The target is signal peptidase I, an enzyme that removes signal peptides from exported proteins. The sequence used may represent only one domain.

Target sequence: MLPFGRFRVADGSMEPTLRAGDHVLVYRWAYRRTRPRSGDVVVLRDPEDADRYLVKRVAETKPPDRVVVLGDNRAASRDSRHFGLVGVGSIVGKVVVRARG

The site includes the target strand from Phe4 to Val9, neighboring strands carrying Leu25, Tyr53, Val55 and Val97, and loops bearing Leu2, Trp29, Arg32 and Arg33. The starting design, a 91-residue minibinder, meets it with its N-terminal segment, a sheet and a helix.

Starting design: DDVEEFEDKDRDFSVVEWNVDDDDFDEDEVGELVFNLGDDDFIVIAFRVLKNGDAFLRIRLRNGDITEVPISKEDRREFIRELRRLARRRR

Folding the sequences together gives this model.
């Protein structure tokens, strides 16, 4: 299977970068051999419900394998301000393309 | 959910075999993927391997926007295997 996933943006937590209806292409192998960097936009499993997916920006990295993630739309985002550090293992991959829906 | 995953992506790809020239060329396109991301948008994912062995994806939307994603040398072999597997299937 190719290392890509396609997701549809469902809410406004990443506005203005991503809007509801946008499609994103996620590269699943982005972090197999390298660590996330500040500024990366990632899809991750919700730390509070693993059946759900979130999309956030990496704001800060905490060695060896933790990150702080924040939505670009701070007022409309549930993120590390609410659930704390996220393990890199919960990151599905890096958003590499955004298409307006 | 902030995002919702689409179903099986293998059916959304088509793969074009590349022509590799071992002569003086510095780079070659190894294969192309066409993937529908939205109503009117397509992406072309060109997997390229340079003569020095560096590999990357060049992703182009229909509107001309381009993004490049490096692929580690370790992941290159696995990526080529998956491209070849997909190319054997009809799309």
């Amino acid at each position: 299977m190719l290392p890509f996933g396609r997701f549809r943006v469902a809410d406004g937590s990443m506005e203005p970068t991503l809007r509801a209806g946008d499609h994103v292409l996620v590269y699943r192998w982005a972090y197999r051999r390298t660590r996330p960097r500040s500024g990366d936009v990632v899809v991750l499993r919700d730390p509070e419900d693993a059946d759900r997916y979130l999309v956030k920006r990496v704001a800060e990295t905490k060695p060896p394998d933790r990150v702080v993630v924040l939505g670009d739309n701070r007022a409309a985002s549930r993120d590390s301000r609410h659930f704390g550090l996220v393990g890199v293992g919960s990151i599905v991959g890096k958003v590499v393309v955004r298409a307006r829906g | 959910d902030d995002v919702e995953e689409f179903e099986d992506k293998d059916r959304d790809f088509s793969v074009v075999e590349w022509n590799v020239d071992d002569d003086d060329f510095d780079e070659d396109e190894v294969g192309e993927l066409v993937f529908n991301l939205g109503d009117d948008d397509f992406i072309v994912i060109a997997f390229r391997v340079l003569k020095n062995g560096d590999a990357f994806l060049r992703i182009r939307l229909r509107n001309g926007d381009i993004t490049e994603v490096p692929i580690s040398k370790e992941d290159r072999r696995e990526f080529i295997r998956e491209l070849r597997r997909l190319a054997r299937r009809r799309r």

All structures and outcomes here are computational predictions, not laboratory measurements. Each trial modifies the working design, the best so far, which is initially the starting design.

## Trial 1

The predicted effect of p.Glu74Gly on binding is neutral, so the working design stands. Binder Glu74, in the helix, rests against target Arg33. Glycine gives up that side chain but forms a backbone hydrogen bond to the same arginine, suggesting that the glutamate is dispensable.

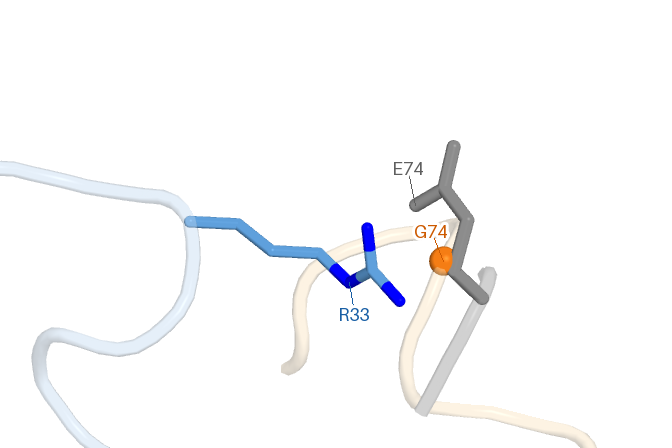
Position of p.Glu74Gly near target Arg33, with the old side chain gray, the new orange and target residues blue. In every panel, a dashed line is a polar contact in that particular model; the discussion ignores those that don't recur across predictions.

## Trial 2

The p.Phe6Leu + p.Asp41Val variant is predicted to bind more avidly and becomes the working design. In the binder's loop, Leu6 keeps phenylalanine's backbone pairing with target Arg6 and its packing on Arg6, Phe7 and Arg8, but not His23. Strand residue Val41 packs against target Ala99, which aspartate only grazed. This nonpolar match may help, although neither replacement is tested alone.

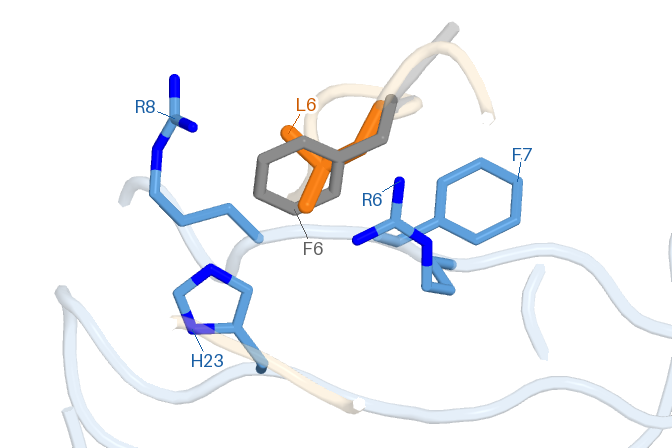
The p.Phe6Leu replacement with target Arg6, Phe7, Arg8 and His23.

## Trial 3

The binder is changed by p.Asp12Ser + p.Phe35Leu + p.Ile71Leu + p.Phe79Leu. Binding is predicted to suffer, and the variant is dropped. Binder Ser12 loses the salt bridge to target Arg6, and Leu35 scarcely reaches the surface that phenylalanine covered. In the helix, Phe79 contacts target Leu2, Pro3, Phe4 and Trp29, whereas leucine keeps only Pro3. Lost aromatic coverage may outweigh the new packing of Leu71 on target Tyr27.

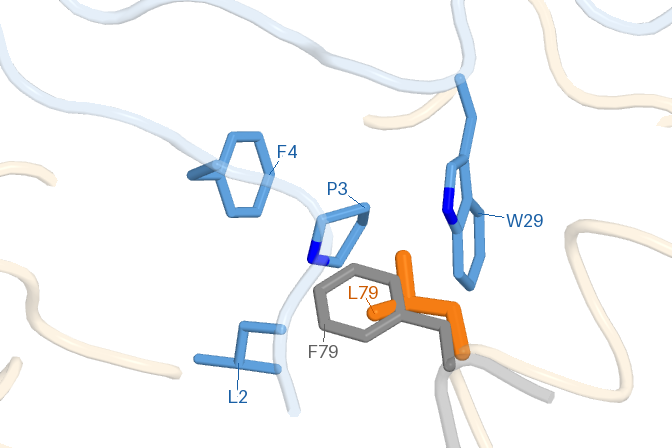
The p.Phe79Leu replacement with target Leu2, Pro3, Phe4 and Trp29.

## Trial 4

With p.Val3Gln + p.Glu5Ala + p.Leu57Gln + p.Glu74Asn, predicted target engagement falls sharply, and the working design stands. Binder Val3 occupies a largely hydrophobic pocket lined by target Phe7, Val9, Val43, Tyr53 and Val55; polar glutamine leaves it for Arg52. Ala5 loses a salt bridge to target Arg28 and a hydrogen bond to Tyr53. Position 57 shifts from target Tyr27 to Phe4, while position 74 remains peripheral. The vacated pocket is a plausible, but not isolated, cause.

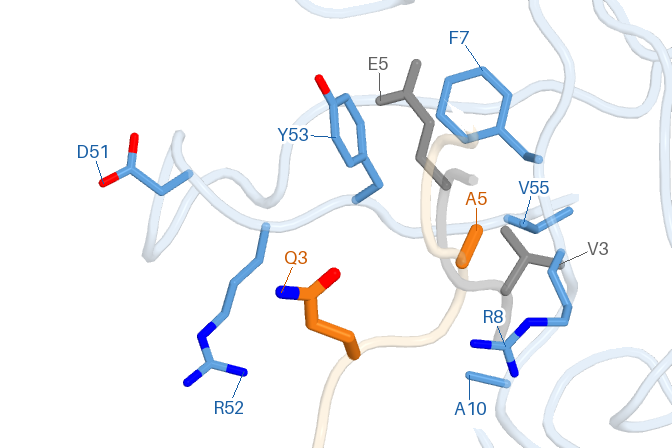
The p.Val3Gln + p.Glu5Ala replacements near target Phe7, Arg8, Arg52, Tyr53 and Val55, with the old binder overlaid on the new pose.

## Trial 5

The modelled effect of p.Asp1Gln + p.Leu61Gln on binding is neutral, and neither is retained. Binder Gln1 still lies against target Arg52 but forfeits the salt bridge. Gln61 touches target Val97 as leucine did, so both positions appear to tolerate an amide.

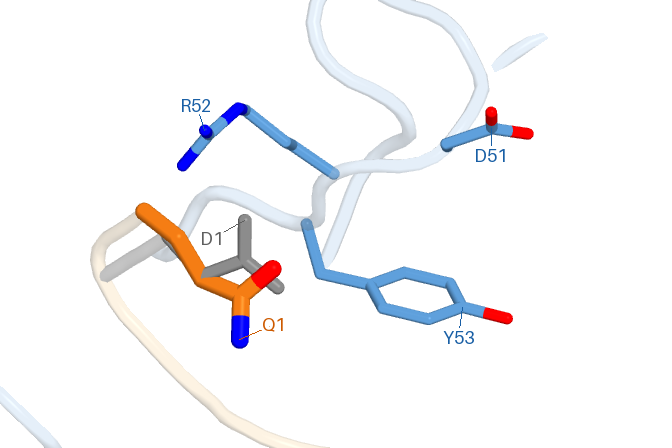
The p.Asp1Gln replacement with target Asp51, Arg52 and Tyr53.

## Trial 6

The p.Leu57Glu variant is predicted to bind less avidly than the working design and is discarded. This binder strand position keeps its contact with target Tyr27 and adds Phe4. The added contact puts a carboxylate against aromatic rings without a charged partner, probably at a desolvation cost.

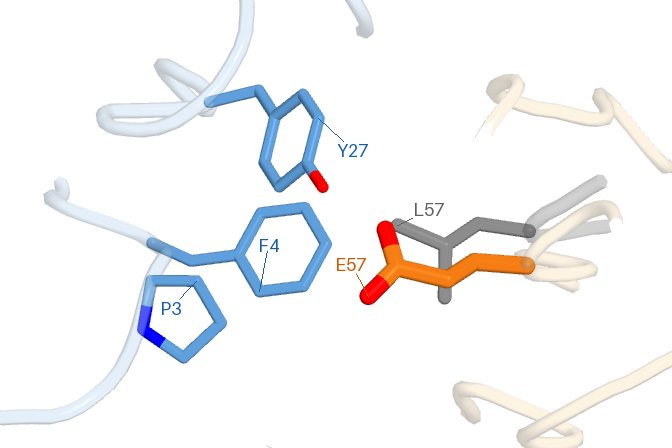
The p.Leu57Glu replacement with target Pro3, Phe4 and Tyr27.

## Trial 7

The binder receives p.Val3Phe. Predicted binding is impaired, so valine stays. The ring retains valine's pocket contacts and also reaches target Val24, but neighboring binder Asp2 loses hydrogen bonds to target Ser13 and the Tyr53 backbone. The extra bulk seems to displace the binder's N-terminus.

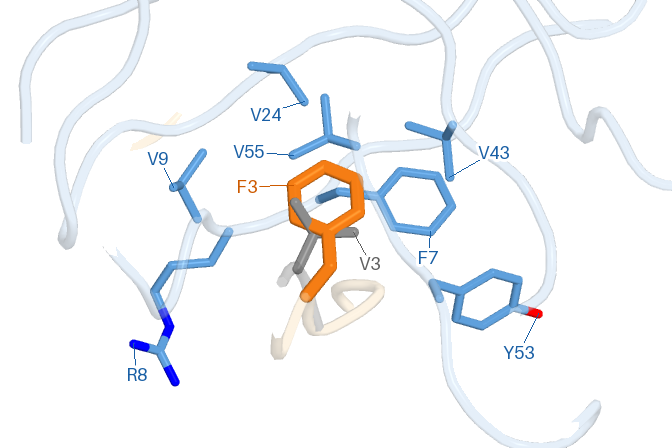
The p.Val3Phe replacement among target Phe7, Arg8, Val9, Val24, Val43, Tyr53 and Val55.

## Trial 8

For p.Glu4Lys, computed engagement is comparable to that of the working design, which stands. Binder Lys4 loses the salt bridge to target Arg8 and the contact with Ala10 but keeps its backbone pairing with Arg8. The main chain apparently matters more here than the charge.

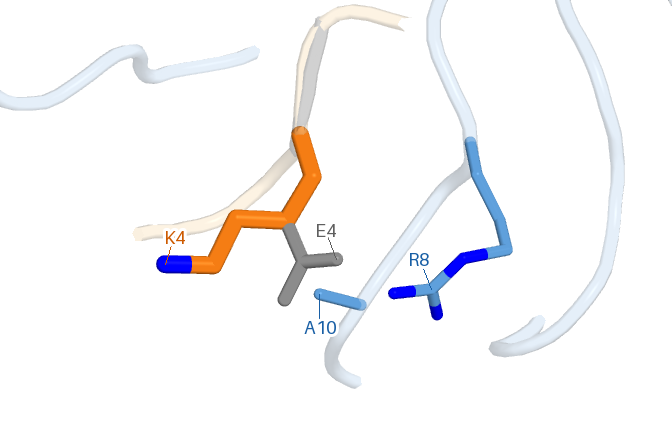
The p.Glu4Lys replacement with target Arg8 and Ala10.

## Trial 9

The expected effect of p.Asp8Asn + p.Glu82Leu on binding is neutral, and neither is kept. Binder Asn8 trades a salt bridge with target Arg6 for a hydrogen bond. In the helix, Leu82 packs on target Leu2 in place of glutamate's packing and hydrogen bond with Met1. The exchanges may roughly balance.

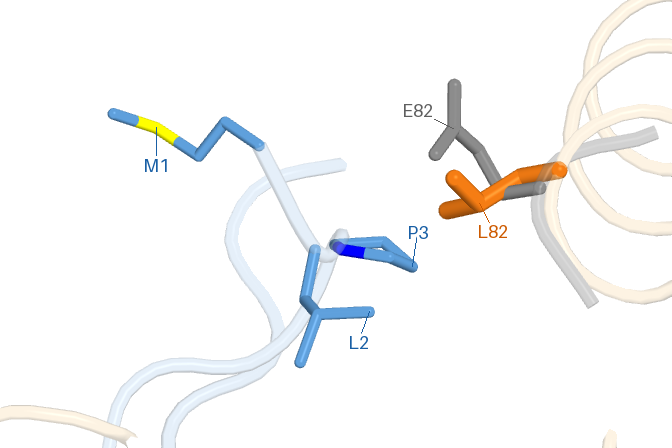
The p.Glu82Leu replacement with target Met1, Leu2 and Pro3.

## Trial 10

The p.Asp12Gln + p.Ile43Lys variant is expected to bind about as well as the working design and is not adopted. Binder position 12 loses its salt bridge to target Arg6, and position 43 loses its packing on target Val97. Binder Asp39 now pairs with that arginine, which may compensate.

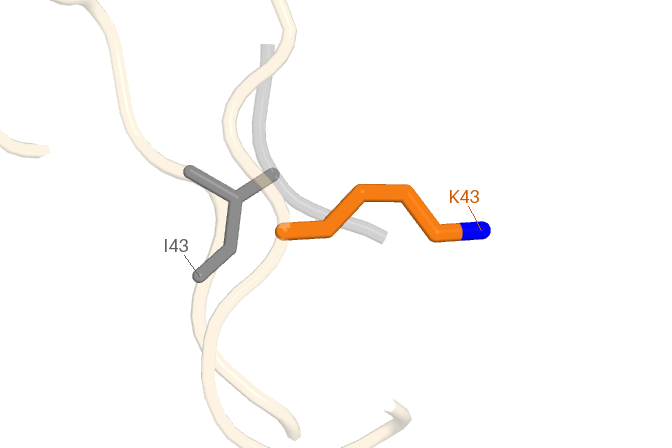
The p.Ile43Lys replacement, with the old binder overlaid on the new pose and no target residue close enough to draw.

## Trial 11

The binder is changed by p.Glu4Arg + p.Leu37Glu + p.Val41Ile + p.Ile59Met. No net effect on binding is predicted, and the working design stands. Binder Arg4 keeps the backbone pairing, Ile41 still meets target Ala99, and Met59 exchanges target Val97 for Phe4. Glu37 abandons leucine's broad patch, including target His23, Leu25 and Val97. The contacts do not explain why this loss is tolerated.

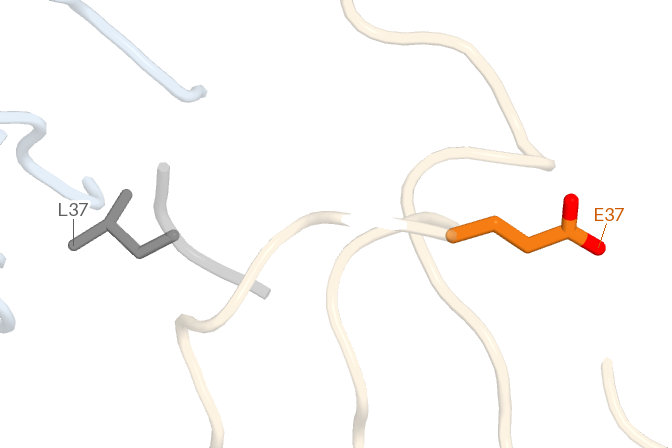
The p.Leu37Glu replacement, with the old binder overlaid on the new pose and no target residue within drawing range.

## Trial 12

With p.Asp2Leu + p.Glu4Arg + p.Asp12Glu + p.Ile59Val, modelled engagement is reduced, and the variant is dropped. Binder Asp2 forms a salt bridge with target Lys56 and hydrogen bonds to Ser13 and the Val55 backbone. Leucine cannot supply these and instead contacts the pocket around target Val9 and Val43. Binder Arg4 loses its backbone pairing, suggesting a shifted strand. Glu12 also releases target Arg6, and Val59 releases Val96, so no single cause is established.

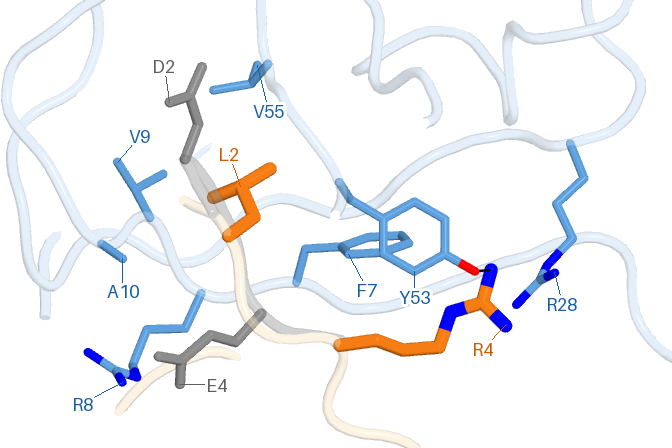
The p.Asp2Leu + p.Glu4Arg replacements near target Phe7, Arg8, Val9, Ala10, Tyr53 and Val55.

## Trial 13

The predicted effect of p.Glu7Gln + p.Glu74Asp on binding is neutral, so neither is retained. Binder Gln7 preserves a backbone hydrogen bond to target Arg6. Asp74 gains a salt bridge with target Arg33, which glutamate only brushed, but such an outlying pair may contribute little.

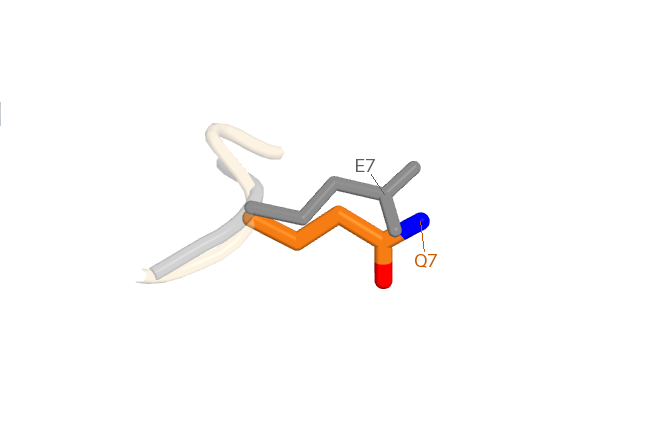
The p.Glu7Gln replacement, with no target residue close enough to draw.

## Trial 14

The p.Asp1Gln + p.Asp8Leu + p.Gly38Ser + p.Leu61Gln variant is predicted to bind more avidly and becomes the working design. Binder Leu8 exchanges a salt bridge with target Arg6 for packing along Phe4, Gly5 and Arg6, while Ser38 makes fuller contact with target His23. Gln1 swaps its salt bridge for a hydrogen bond to the target Tyr53 backbone, and Gln61 stays on Val97. Since the glutamines were neutral together in trial 5, the gain probably requires Leu8, Ser38 or both.

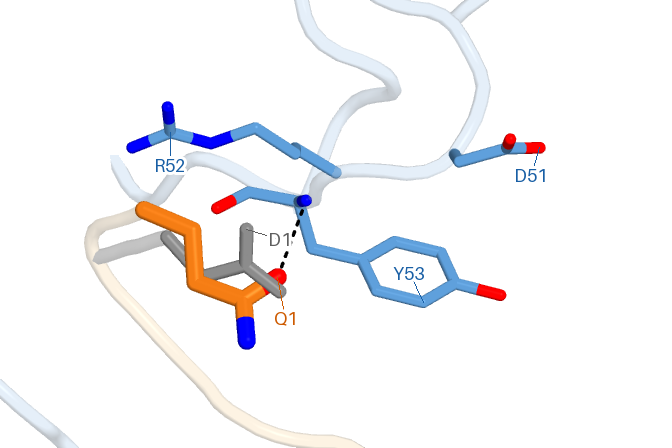
The p.Asp1Gln replacement beside target Asp51, Arg52 and Tyr53.

## Trial 15

The binder receives p.Glu7Pro. Predicted binding is enhanced, and proline is carried forward. Glu7 now has only marginal contact with target Arg6, whereas Pro7 hydrogen-bonds to it through the backbone. Binder Leu6, Asp12 and Asn36 also gain polar contacts with that arginine, although Leu37 loses its own. Glutamine brought no gain in trial 13, so proline may act by stiffening the loop.

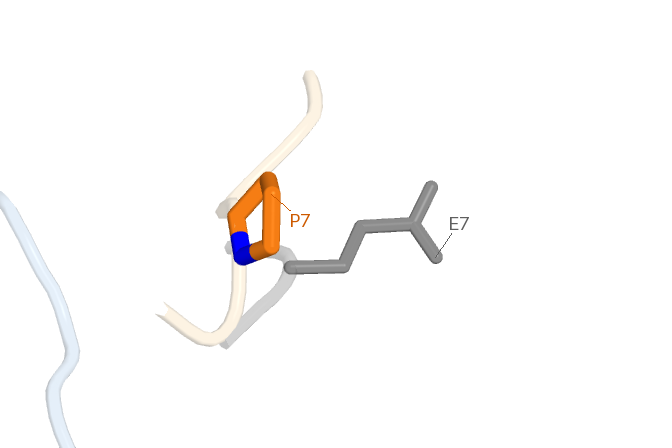
The p.Glu7Pro replacement, with no target residue within drawing range.

## Trial 16

For p.Phe25Tyr + p.Arg62Thr, computed engagement improves, and the variant becomes the working design. Neither binder loop position has a steady target contact before or after. Elsewhere, binder Asp2 gains packing on target Val55, Ile43 packs on Val97, and Ser72 hydrogen-bonds to Arg33. The effect is presumably indirect, and the contacts do not reveal its origin.

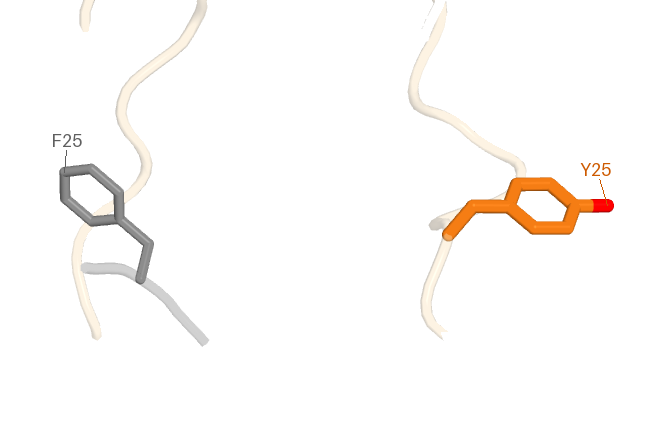
The p.Phe25Tyr replacement, with the old binder overlaid on the new pose and no target residue close enough to draw.

## Trial 17

The predicted effect of p.Gln1Asn + p.Glu4Lys + p.Ile43Thr + p.Pro70Trp on binding is a large reduction, and the variant is discarded. Binder Asn1 and Thr43 retain their predecessors' contacts, Lys4 loses the salt bridge to target Arg8 as in trial 8, and Trp70 only skims the target. Binder Leu37 loses packing on target His23 and Val24. These modest changes do not explain the size of the drop, though a disturbed binder sheet is possible.

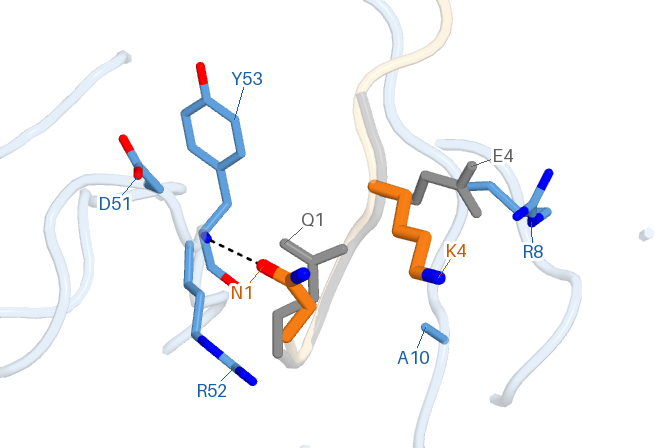
The p.Gln1Asn + p.Glu4Lys replacements with target Arg8, Ala10, Asp51, Arg52 and Tyr53.

## Final design and target preferences

The best design is that of trial 16, combining the replacements from trials 2, 14, 15 and 16. It is predicted to bind far better than the starting design, with a confidently modelled interface.

Final design: QDVEELPLKDRDFSVVEWNVDDDDYDEDEVGELVFNLSDDVFIVIAFRVLKNGDAFLRIRQTNGDITEVPISKEDRREFIRELRRLARRRR

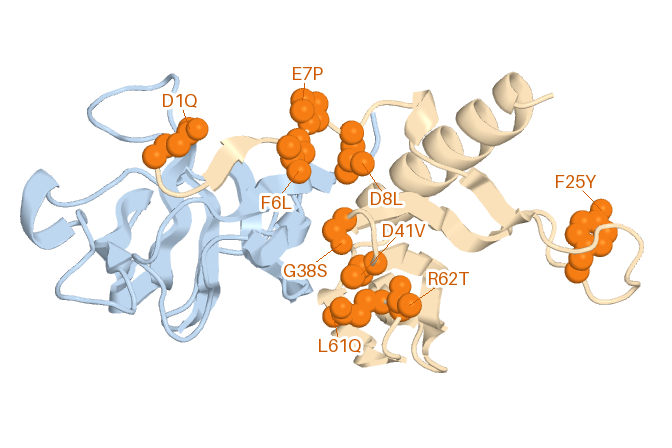
The final complex, with the target pale blue, the binder pale orange and side chains that differ from the start as orange spheres.

The predictions favor a binder whose N-terminal segment pairs its backbone with target Arg6, Arg8, Ala10 and Tyr53. Binder position 2 suits an aspartate reaching target Ser13 and Lys56, and position 3 a compact hydrophobe such as valine. Proline is favored at position 7, in a loop that wraps target Arg6 between leucines at 6 and 8.

Across the binder's sheet and helix, the preferred designs hold valine at 41 against target Ala99, leucine at 57 against Phe4 and Tyr27, and phenylalanines at 35 and 79, although only position 57 is tested alone. Charge appears negotiable at binder positions 1, 4 and 74. The predictions argue against a bulky ring at position 3 or a carboxylate at 57 and, less directly, against a polar residue at 3, removal of Asp2 or shrinking the two phenylalanines.